# Substitutions in a minibinder against phosphopantetheine adenylyltransferase

The starting design is a 65-residue minibinder that lays a strand along an edge of phosphopantetheine adenylyltransferase, with a helix packed beside it. Every structure and binding effect here is computed, not measured.

Target sequence: MPKAVYPGTFDPVHKGHVDIATRAAGVFDELIVAVYQTPPTKSLTFTTEQRLELFTEAVTDVPNIRVVPFTGLAPTFARENGAEFILRGLRAGFDFELEFEMALMWRNIAPDIDVVCMMSSLEHQFVYSSRIKEVAQLGANIDNLVPSNVAAALHEKYGP

Starting design: MKVEREEIGNEIAYIVRYPLSKDAPPDDPGGKIIVFVPKKASKERIELAEELGEKFKEKLEELYQ

Modelled complex:
């Protein structure tokens, strides 16, 4: 099977991201987790280096995953790295037409790159990095939503 | 589970639909894996997209055993 790119901000990575990445790595020969250095959003909690380290540690037991930084457009990065596919995460509530519209956008940018959309497993369907940060700031226990290293990083940042 | 094929616009979508858990309730909206490929792509590229759908289906079947 070919190589795929899984682009995202991952600020921070959560169990939904790891689940998608791990399942995809079981099908593709290589999965490149591509971390946006300067995402279009302006609000980052963790540095690029922290986001790379957190994801790399979370998938250390999956040998065909590489976690790397990138800038610019995900389809351009995929083409430049010899990947034939881009992986997108889906959430409950997304409809097929919305995902098709997104795939068409990327088709215009890199017509030789195909999109694979994939949902996480059940227990990770409603996990959002922004919601995790919000409830962690308010003192909620988030250990079941994120890898253990991410839980530690959030505790260091927000306390108990 | 099966790999379903749908055409929309200039694309083929190969879709795997699955229950979100082994014992999902009747109102489970279900999960999806979707592989998009252009209708006008080479035969080989289209067959690869279908093969990806089949491999993802197989991985899901293993998880649900």
């Amino acid at each position: 099977m070919p190589k795929a790119v899984y682009p995202g901000t991952f600020d921070p990575v959560h169990k939904g991201h790891v689940d998608i990445a791990t399942r995809a790595a079981g099908v593709f020969d290589e999965l490149i987790v591509a971390v946006y250095q300067t995402p279009p959003t302006k609000s980052l909690t963790f540095t690029t280096e922290q986001r790379l380290e957190l994801f790399t540690e979370a998938v250390t037991d999956v040998p065909n995953i590489r976690v790397v930084p990138f800038t610019g457009l995900a389809p351009t990065f995929a083409r430049e790295n010899g990947a034939e596919f881009i992986l997108r995460g889906l959430r409950a509530g997304f409809d097929f037409e919305l995902e098709f519209e997104m795939a068409l956008m990327w088709r215009n940018i890199a017509p030789d790159i195909d999109v694979v959309c994939m949902m996480s497993s059940l227990e990770h369907q409603f996990v959002y990095s922004s919601r995790i940060k919000e409830v962690a700031q308010l003192g909620a226990n988030i250990d079941n939503l994120v890898p253990s290293n991410v839980a530690a990083a959030l505790h260091e940042k927000y306390g108990p | 589970m099966k790999v379903e094929r749908e055409e929309i616009g200039n694309e083929i979508a190969y879709i795997v639909r699955y229950p979100l858990s082994k014992d999902a309730p009747p109102d489970d909206p279900g999960g999806k894996i979707i592989v998009f490929v252009p209708k006008k792509a080479s035969k080989e590229r289209i067959e690869l997209a279908e093969e990806l759908g089949e491999k993802f289906k197989e991985k899901l079947e293993e998880l649900y055993q």

On the binder's third strand, K32, I34 and F36 pair backbone to backbone with target M119, C117 and V115. Binder I8, E11 and F36 gather around target F100, while the binder's helix covers target V27, F28 and F85. Each step modifies the parent sequence, the best design so far, and substitutions carry forward only if predicted binding improves.

## The sheet and its charged neighbours

Step 1 is E11->W, replacing a second-strand glutamate that touches target F100 and forms a salt bridge with target R107. The predicted outcome is a large loss of binding. No reliable pose emerges. Removing the charge pair and adding a bulky ring may both contribute.

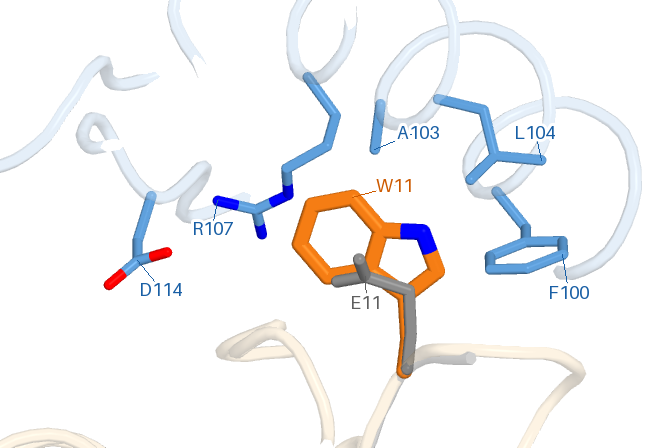
E11->W overlaid on the parent's pose, old side chain gray and new orange, with target F100, L104 and R107 in blue. Here and below, any dashes link polar atoms that lie close in one sampled model; the text follows the consensus of the predictions, so the two can differ.

Step 2 is G9->F + F36->W + V37->K + R45->N. Binder G9 has no steady contact, and V37 only grazes the target. F36 rests on target F96, F100 and A103, and R45 bonds to target D114 and the P111 backbone. Predicted affinity is greatly diminished versus the parent sequence. The binder cannot be placed with confidence, and no single substitution can be blamed.

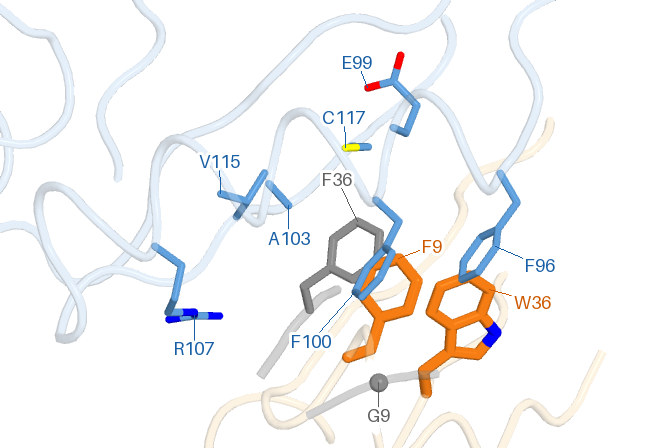
F36->W and G9->F overlaid on the parent's pose, near target F96, F100 and A103.

Step 3, L48->R, changes a helix leucine lying against target P2 and F85. The computed effect on binding is neutral. The arginine still touches target F85 and adds salt bridges to target E84 and D114, which perhaps only repay the cost of shedding water.

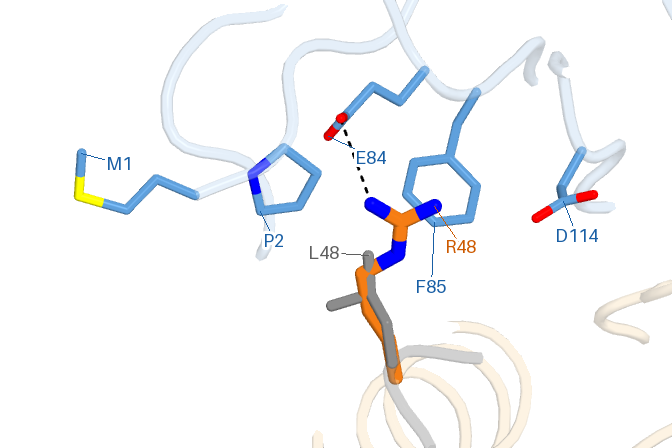
L48->R with target P2, E84, F85 and D114.

Step 4, V35->W, enlarges a third-strand valine that sits on target V116. The complex is predicted to form less readily. The pose shifts: W35 meets target C117, while binder Y18 reaches target L104 and binder K59 pairs with target E101. The indole probably does not fit the valine's space.

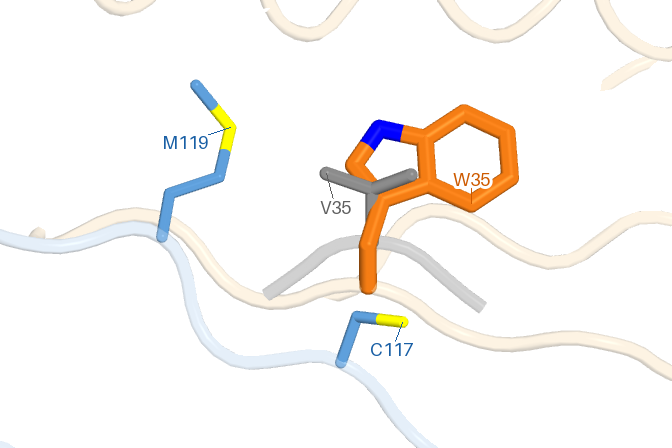
V35->W with the binders superposed, beside target C117 and M119.

Step 5, E11->Y, returns to the glutamate that contacts target F100 and R107. The modelled outcome is a severe loss of binding, with no dependable pose. Two aromatics now behave alike here, suggesting that a ring cannot stand in for the carboxylate facing target R107.

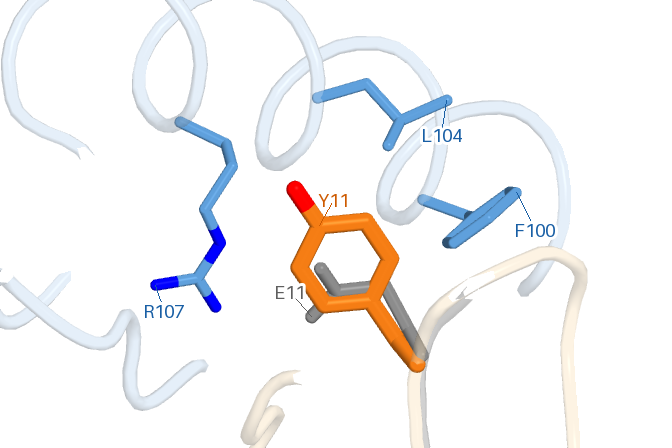
E11->Y overlaid on the parent's pose, near target F100, L104 and R107.

Step 6, Y18->F, removes the hydroxyl from a tyrosine that hydrogen-bonds to the backbone of target M119. Predicted affinity is retained. The phenylalanine only brushes target R23 and M119, so that bond appears dispensable in this design.

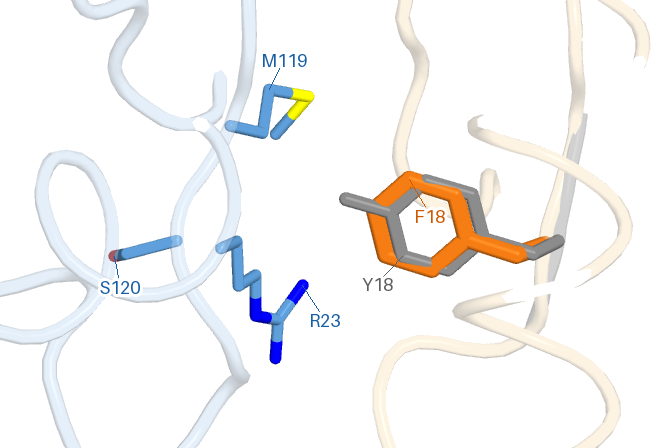
Y18->F with target R23, M119 and S120.

## The helix face, a loop and the pairing strand

Step 7, L52->I, reshapes a helix residue touching target M1, F28 and F85. The predicted effect on binding, judged against the parent sequence, is an improvement. Isoleucine keeps target F28 and F85 and trades M1 for V27, so its branching may fit this hydrophobic patch more closely. I52 carries forward.

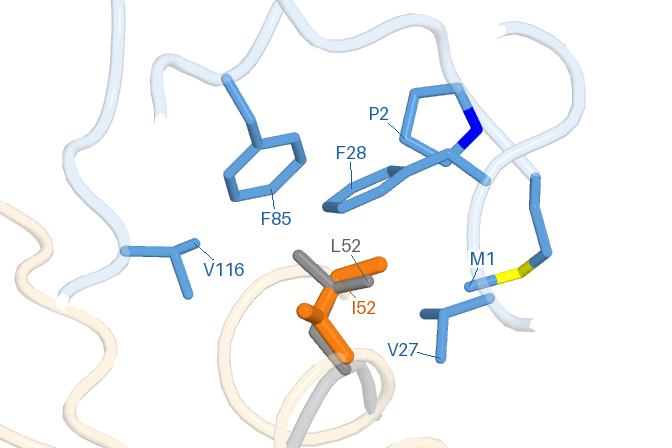
L52->I with target M1, V27, F28 and F85.

Step 8, S21->N, alters a loop serine that hardly reaches target L122. The modelled complex forms about as readily. Asparagine makes the same glancing contact, as might be expected at the fringe of an interface.

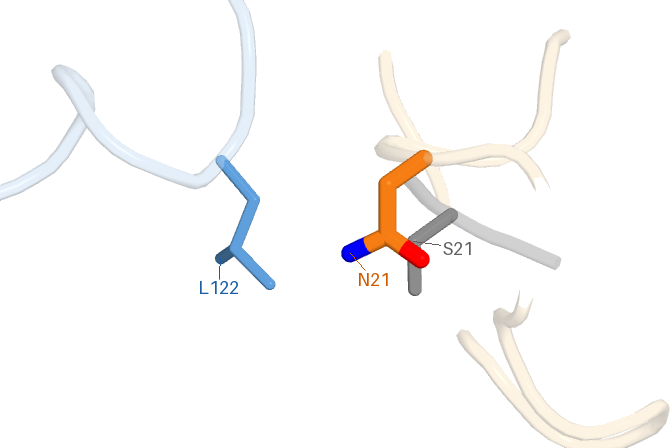
S21->N beside target L122.

Step 9 is K32->R, at a lysine that leans on target F94 and pairs with the M119 backbone. The outcome is no real change in predicted binding. Arginine reproduces both contacts, apparently offering nothing extra in these surroundings.

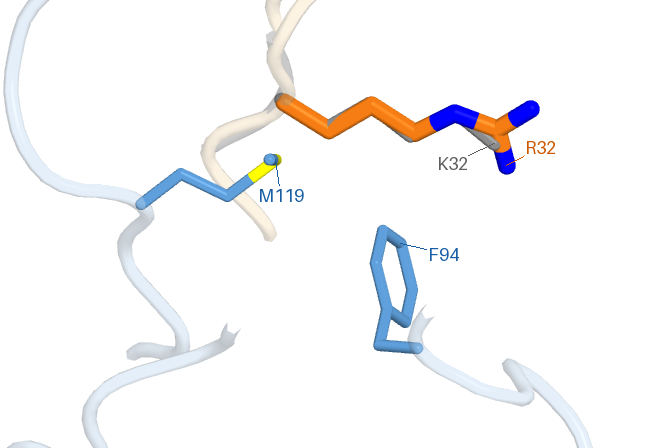
K32->R with target F94 and M119.

Step 10, K55->I, replaces a helix lysine resting on target V27. Computed affinity is diminished. Isoleucine keeps that contact and adds target M1, so the contacts do not explain the decline. A longer, more flexible side chain may suit this position.

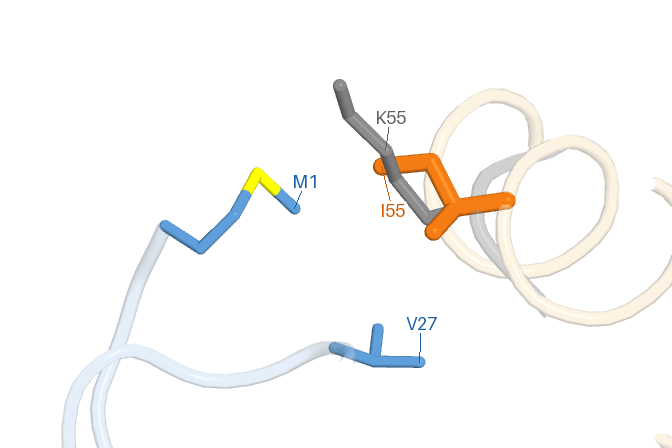
K55->I with target M1 and V27.

Step 11 is K32->R + I34->T + F36->Y + K55->R. In the parent sequence, K32 touches target F94, and I34 touches target F94 and F96. F36 lies against target F96, F100, A103 and V115, and K55 against target V27. The expected effect on binding is an improvement, and all four substitutions carry forward.

The strand pairing persists, and three side chains converge on target E99: R32 through a salt bridge, T34 and Y36 through hydrogen bonds. R32 also bonds to the backbone of target F94, and R55 to that of target V27. Elsewhere, binder I15, Y18 and L20 gain contacts with target F96, S120 and A92, respectively. Giving a carboxylate polar partners amid aromatic packing plausibly helps. K32->R was neutral alone, and no single substitution can take the credit.

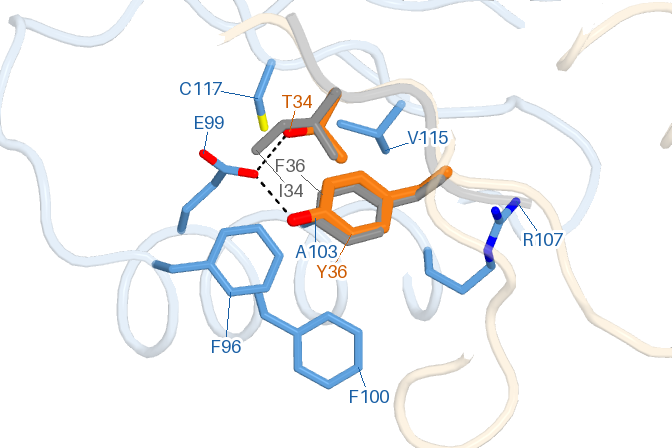
F36->Y and I34->T with target F96, E99, F100 and C117.

## Across the sheet and helix

Step 12 is L20->Y + R45->K + L60->Y + Y64->A. Binder L20 contacts target A92 and Q125, and R45 engages target P111, D112 and D114. L60 skims target R23, and Y64 rests on target L122. The complex is predicted to form far less readily. The binder shifts, bringing Y20 to target P111 and K45 to target M119 and S120, while binder I33 and Y36 lose packing along the target strand. Lysine may be unable to replace arginine's network, though that change is not isolated.

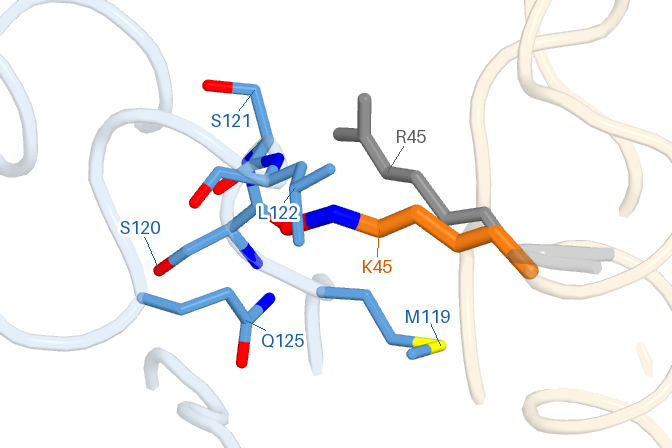
R45->K with the binders superposed, near target M119, S120 and L122.

Step 13 is G31->L + R32->L + V35->E + F56->L. Binder G31 grazes target M119, R32 pairs with target E99, V35 sits on target V116, and F56 nestles among target A24, V27, F28, V116 and M118. The computed outcome is a large loss of binding. No convincing pose is found. Losing a salt bridge, putting a charge against valine and removing an aromatic ring could each contribute.

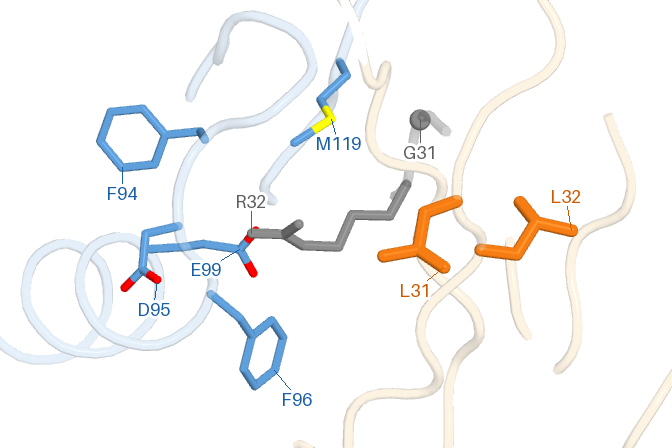
R32->L and G31->L overlaid on the parent's pose, near target F94, E99 and M119.

Step 14 is G31->W + A49->V + I52->D + L60->Y. Binder G31, A49 and L60 make only faint contact with target M119, F85 and R23, respectively, whereas I52 lies against target P2, V27, F28 and F85. Predicted affinity falls sharply. The binder docks differently, with W31 and Y60 on target F100 and L104, V49 on target M119 and D52 on target F96. Aspartate probably suits the original hydrophobic patch poorly, but the added bulk elsewhere may also matter.

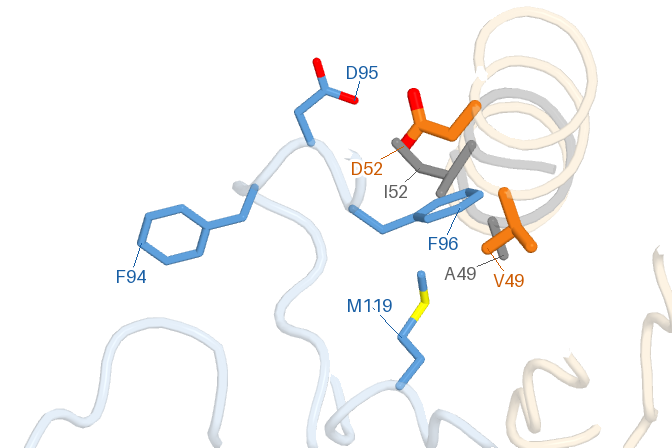
I52->D and A49->V with the binders superposed, near target F96 and M119.

Step 15 is I15->L + V35->L + I52->A + R55->W. Binder I15 touches target F96, V35 touches target V116, and both I52 and R55 meet the patch around target V27. The modelled effect on binding is a large reduction. In a different pose, L15 has no steady contact, L35 meets target C117 and M119, and A52 and W55 move to target F96. Reshaping the helix face and strand together may spoil their original fit.

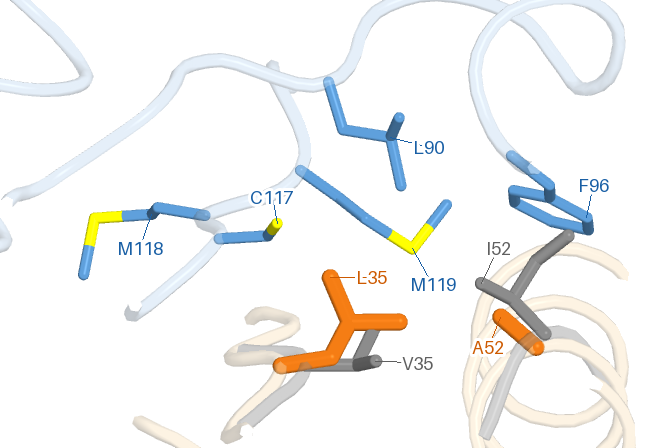
V35->L and I52->A with the binders superposed, near target F96, C117 and M119.

Step 16, F56->I, changes only the ring set among target A24, V27, F28, V116 and M118. The complex is expected to form much less readily. Isoleucine retains just target V27. Binder R55 gains a salt bridge to target D29, but binder I15, L20 and R32 lose contacts with target F96, A92 and F94, respectively. The ring seems to seat the whole binder by spanning the target's helix and strand.

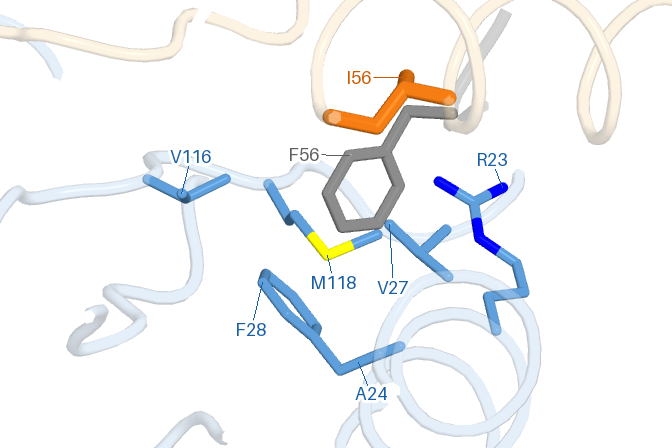
F56->I with target A24, V27, F28, V116 and M118.

## The rim of the interface

Step 17 is E11->M + P38->Q + R45->E + K59->R. Binder E11 and P38 contact target R107, R45 pairs with target D114, and K59 touches target G26. The predicted outcome is a major loss of binding. The binder sits differently, with M11 on target V27 and M118, Q38 at target R23, E45 at target L122 and R59 paired with target E97. Removing both original charge pairs, and putting an acid beside target D112 and D114, is a plausible cause.

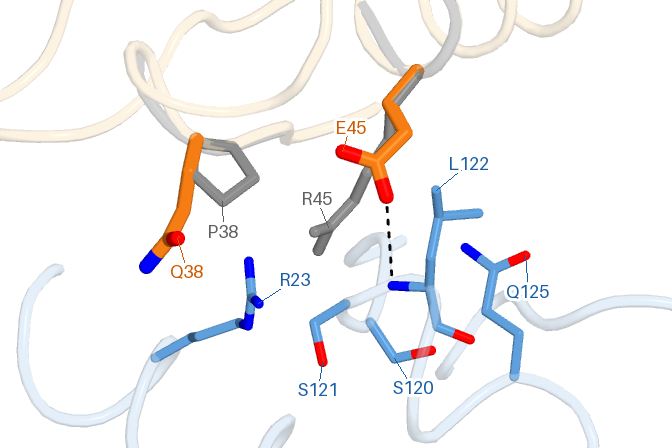
R45->E and P38->Q with the binders superposed, near target R23 and L122.

Step 18, R55->M, replaces an arginine that lies on target V27 and bonds to its backbone. Computed affinity is about that of the parent sequence, which keeps R55. Methionine preserves the packing without the hydrogen bond, suggesting that a long, flexible chain matters more here than charge.

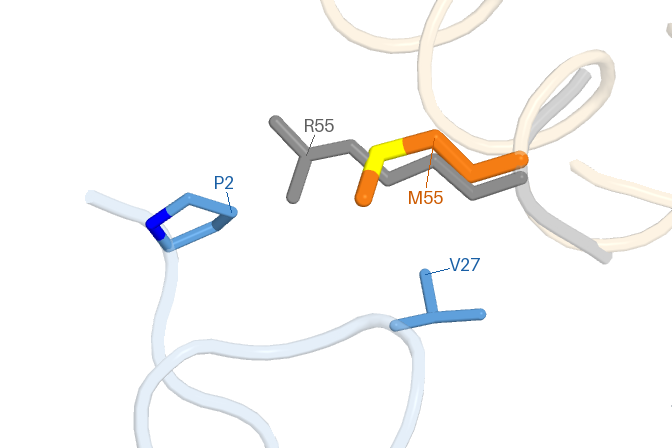
R55->M with target P2 and V27.

Step 19 is I8->Y + L20->Y + A49->F + R55->I. Binder I8 contacts target F100, L20 contacts target A92 and Q125, A49 brushes target F85, and R55 holds target V27. The effect on predicted binding is a steep reduction, and the pose is uncertain. Isoleucine at binder position 55 was already unfavorable, and three new rings may add crowding.

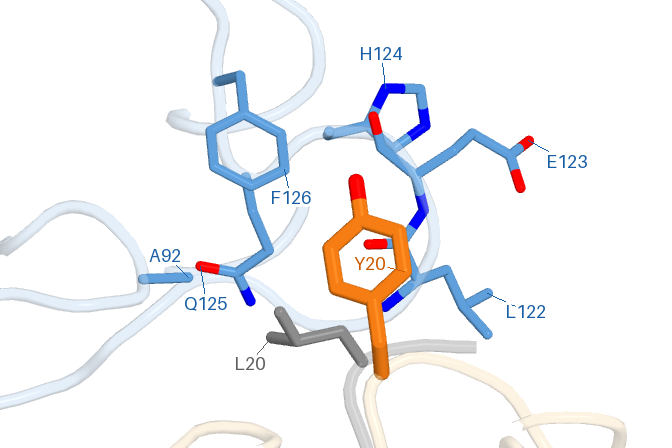
L20->Y overlaid on the parent's pose, near target A92, L122 and Q125.

## The whole interface

The best design comes from step 11 and carries K32->R + I34->T + F36->Y + L52->I + K55->R. Its predicted binding is far better than the starting design's, and its interface is modelled with confidence.

Final design: MKVEREEIGNEIAYIVRYPLSKDAPPDDPGGRITVYVPKKASKERIELAEEIGERFKEKLEELYQ

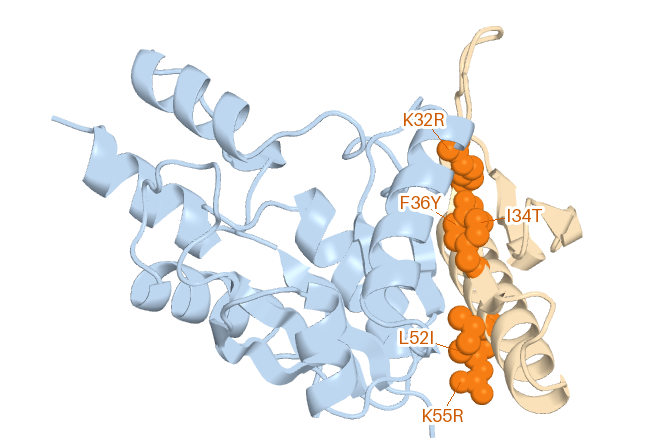
The final complex, target pale blue and binder pale orange, with side chains that differ from the start as orange spheres.

The predictions favor a binder strand paired with target V115, C117 and M119, with compact V35 against target V116. On that strand, R32, T34 and Y36 are favored as a group, supplying polar partners for target E99 while keeping a ring on target F100. On the binder's helix, they favor aromatic F56 and branched I52 against the hydrophobic patch around target V27 and F28, with a long, flexible residue at position 55. At the rim, they favor acidic E11 facing target R107 and, on evidence from combined substitutions only, R45 facing target D114.

Binder positions 18, 21 and 48 tolerate the substitutions tried without benefit. The predictions argue against aromatics at binder position 11, tryptophan at 35, isoleucine at 55 or 56 and, less certainly, acids at 35, 45 or 52.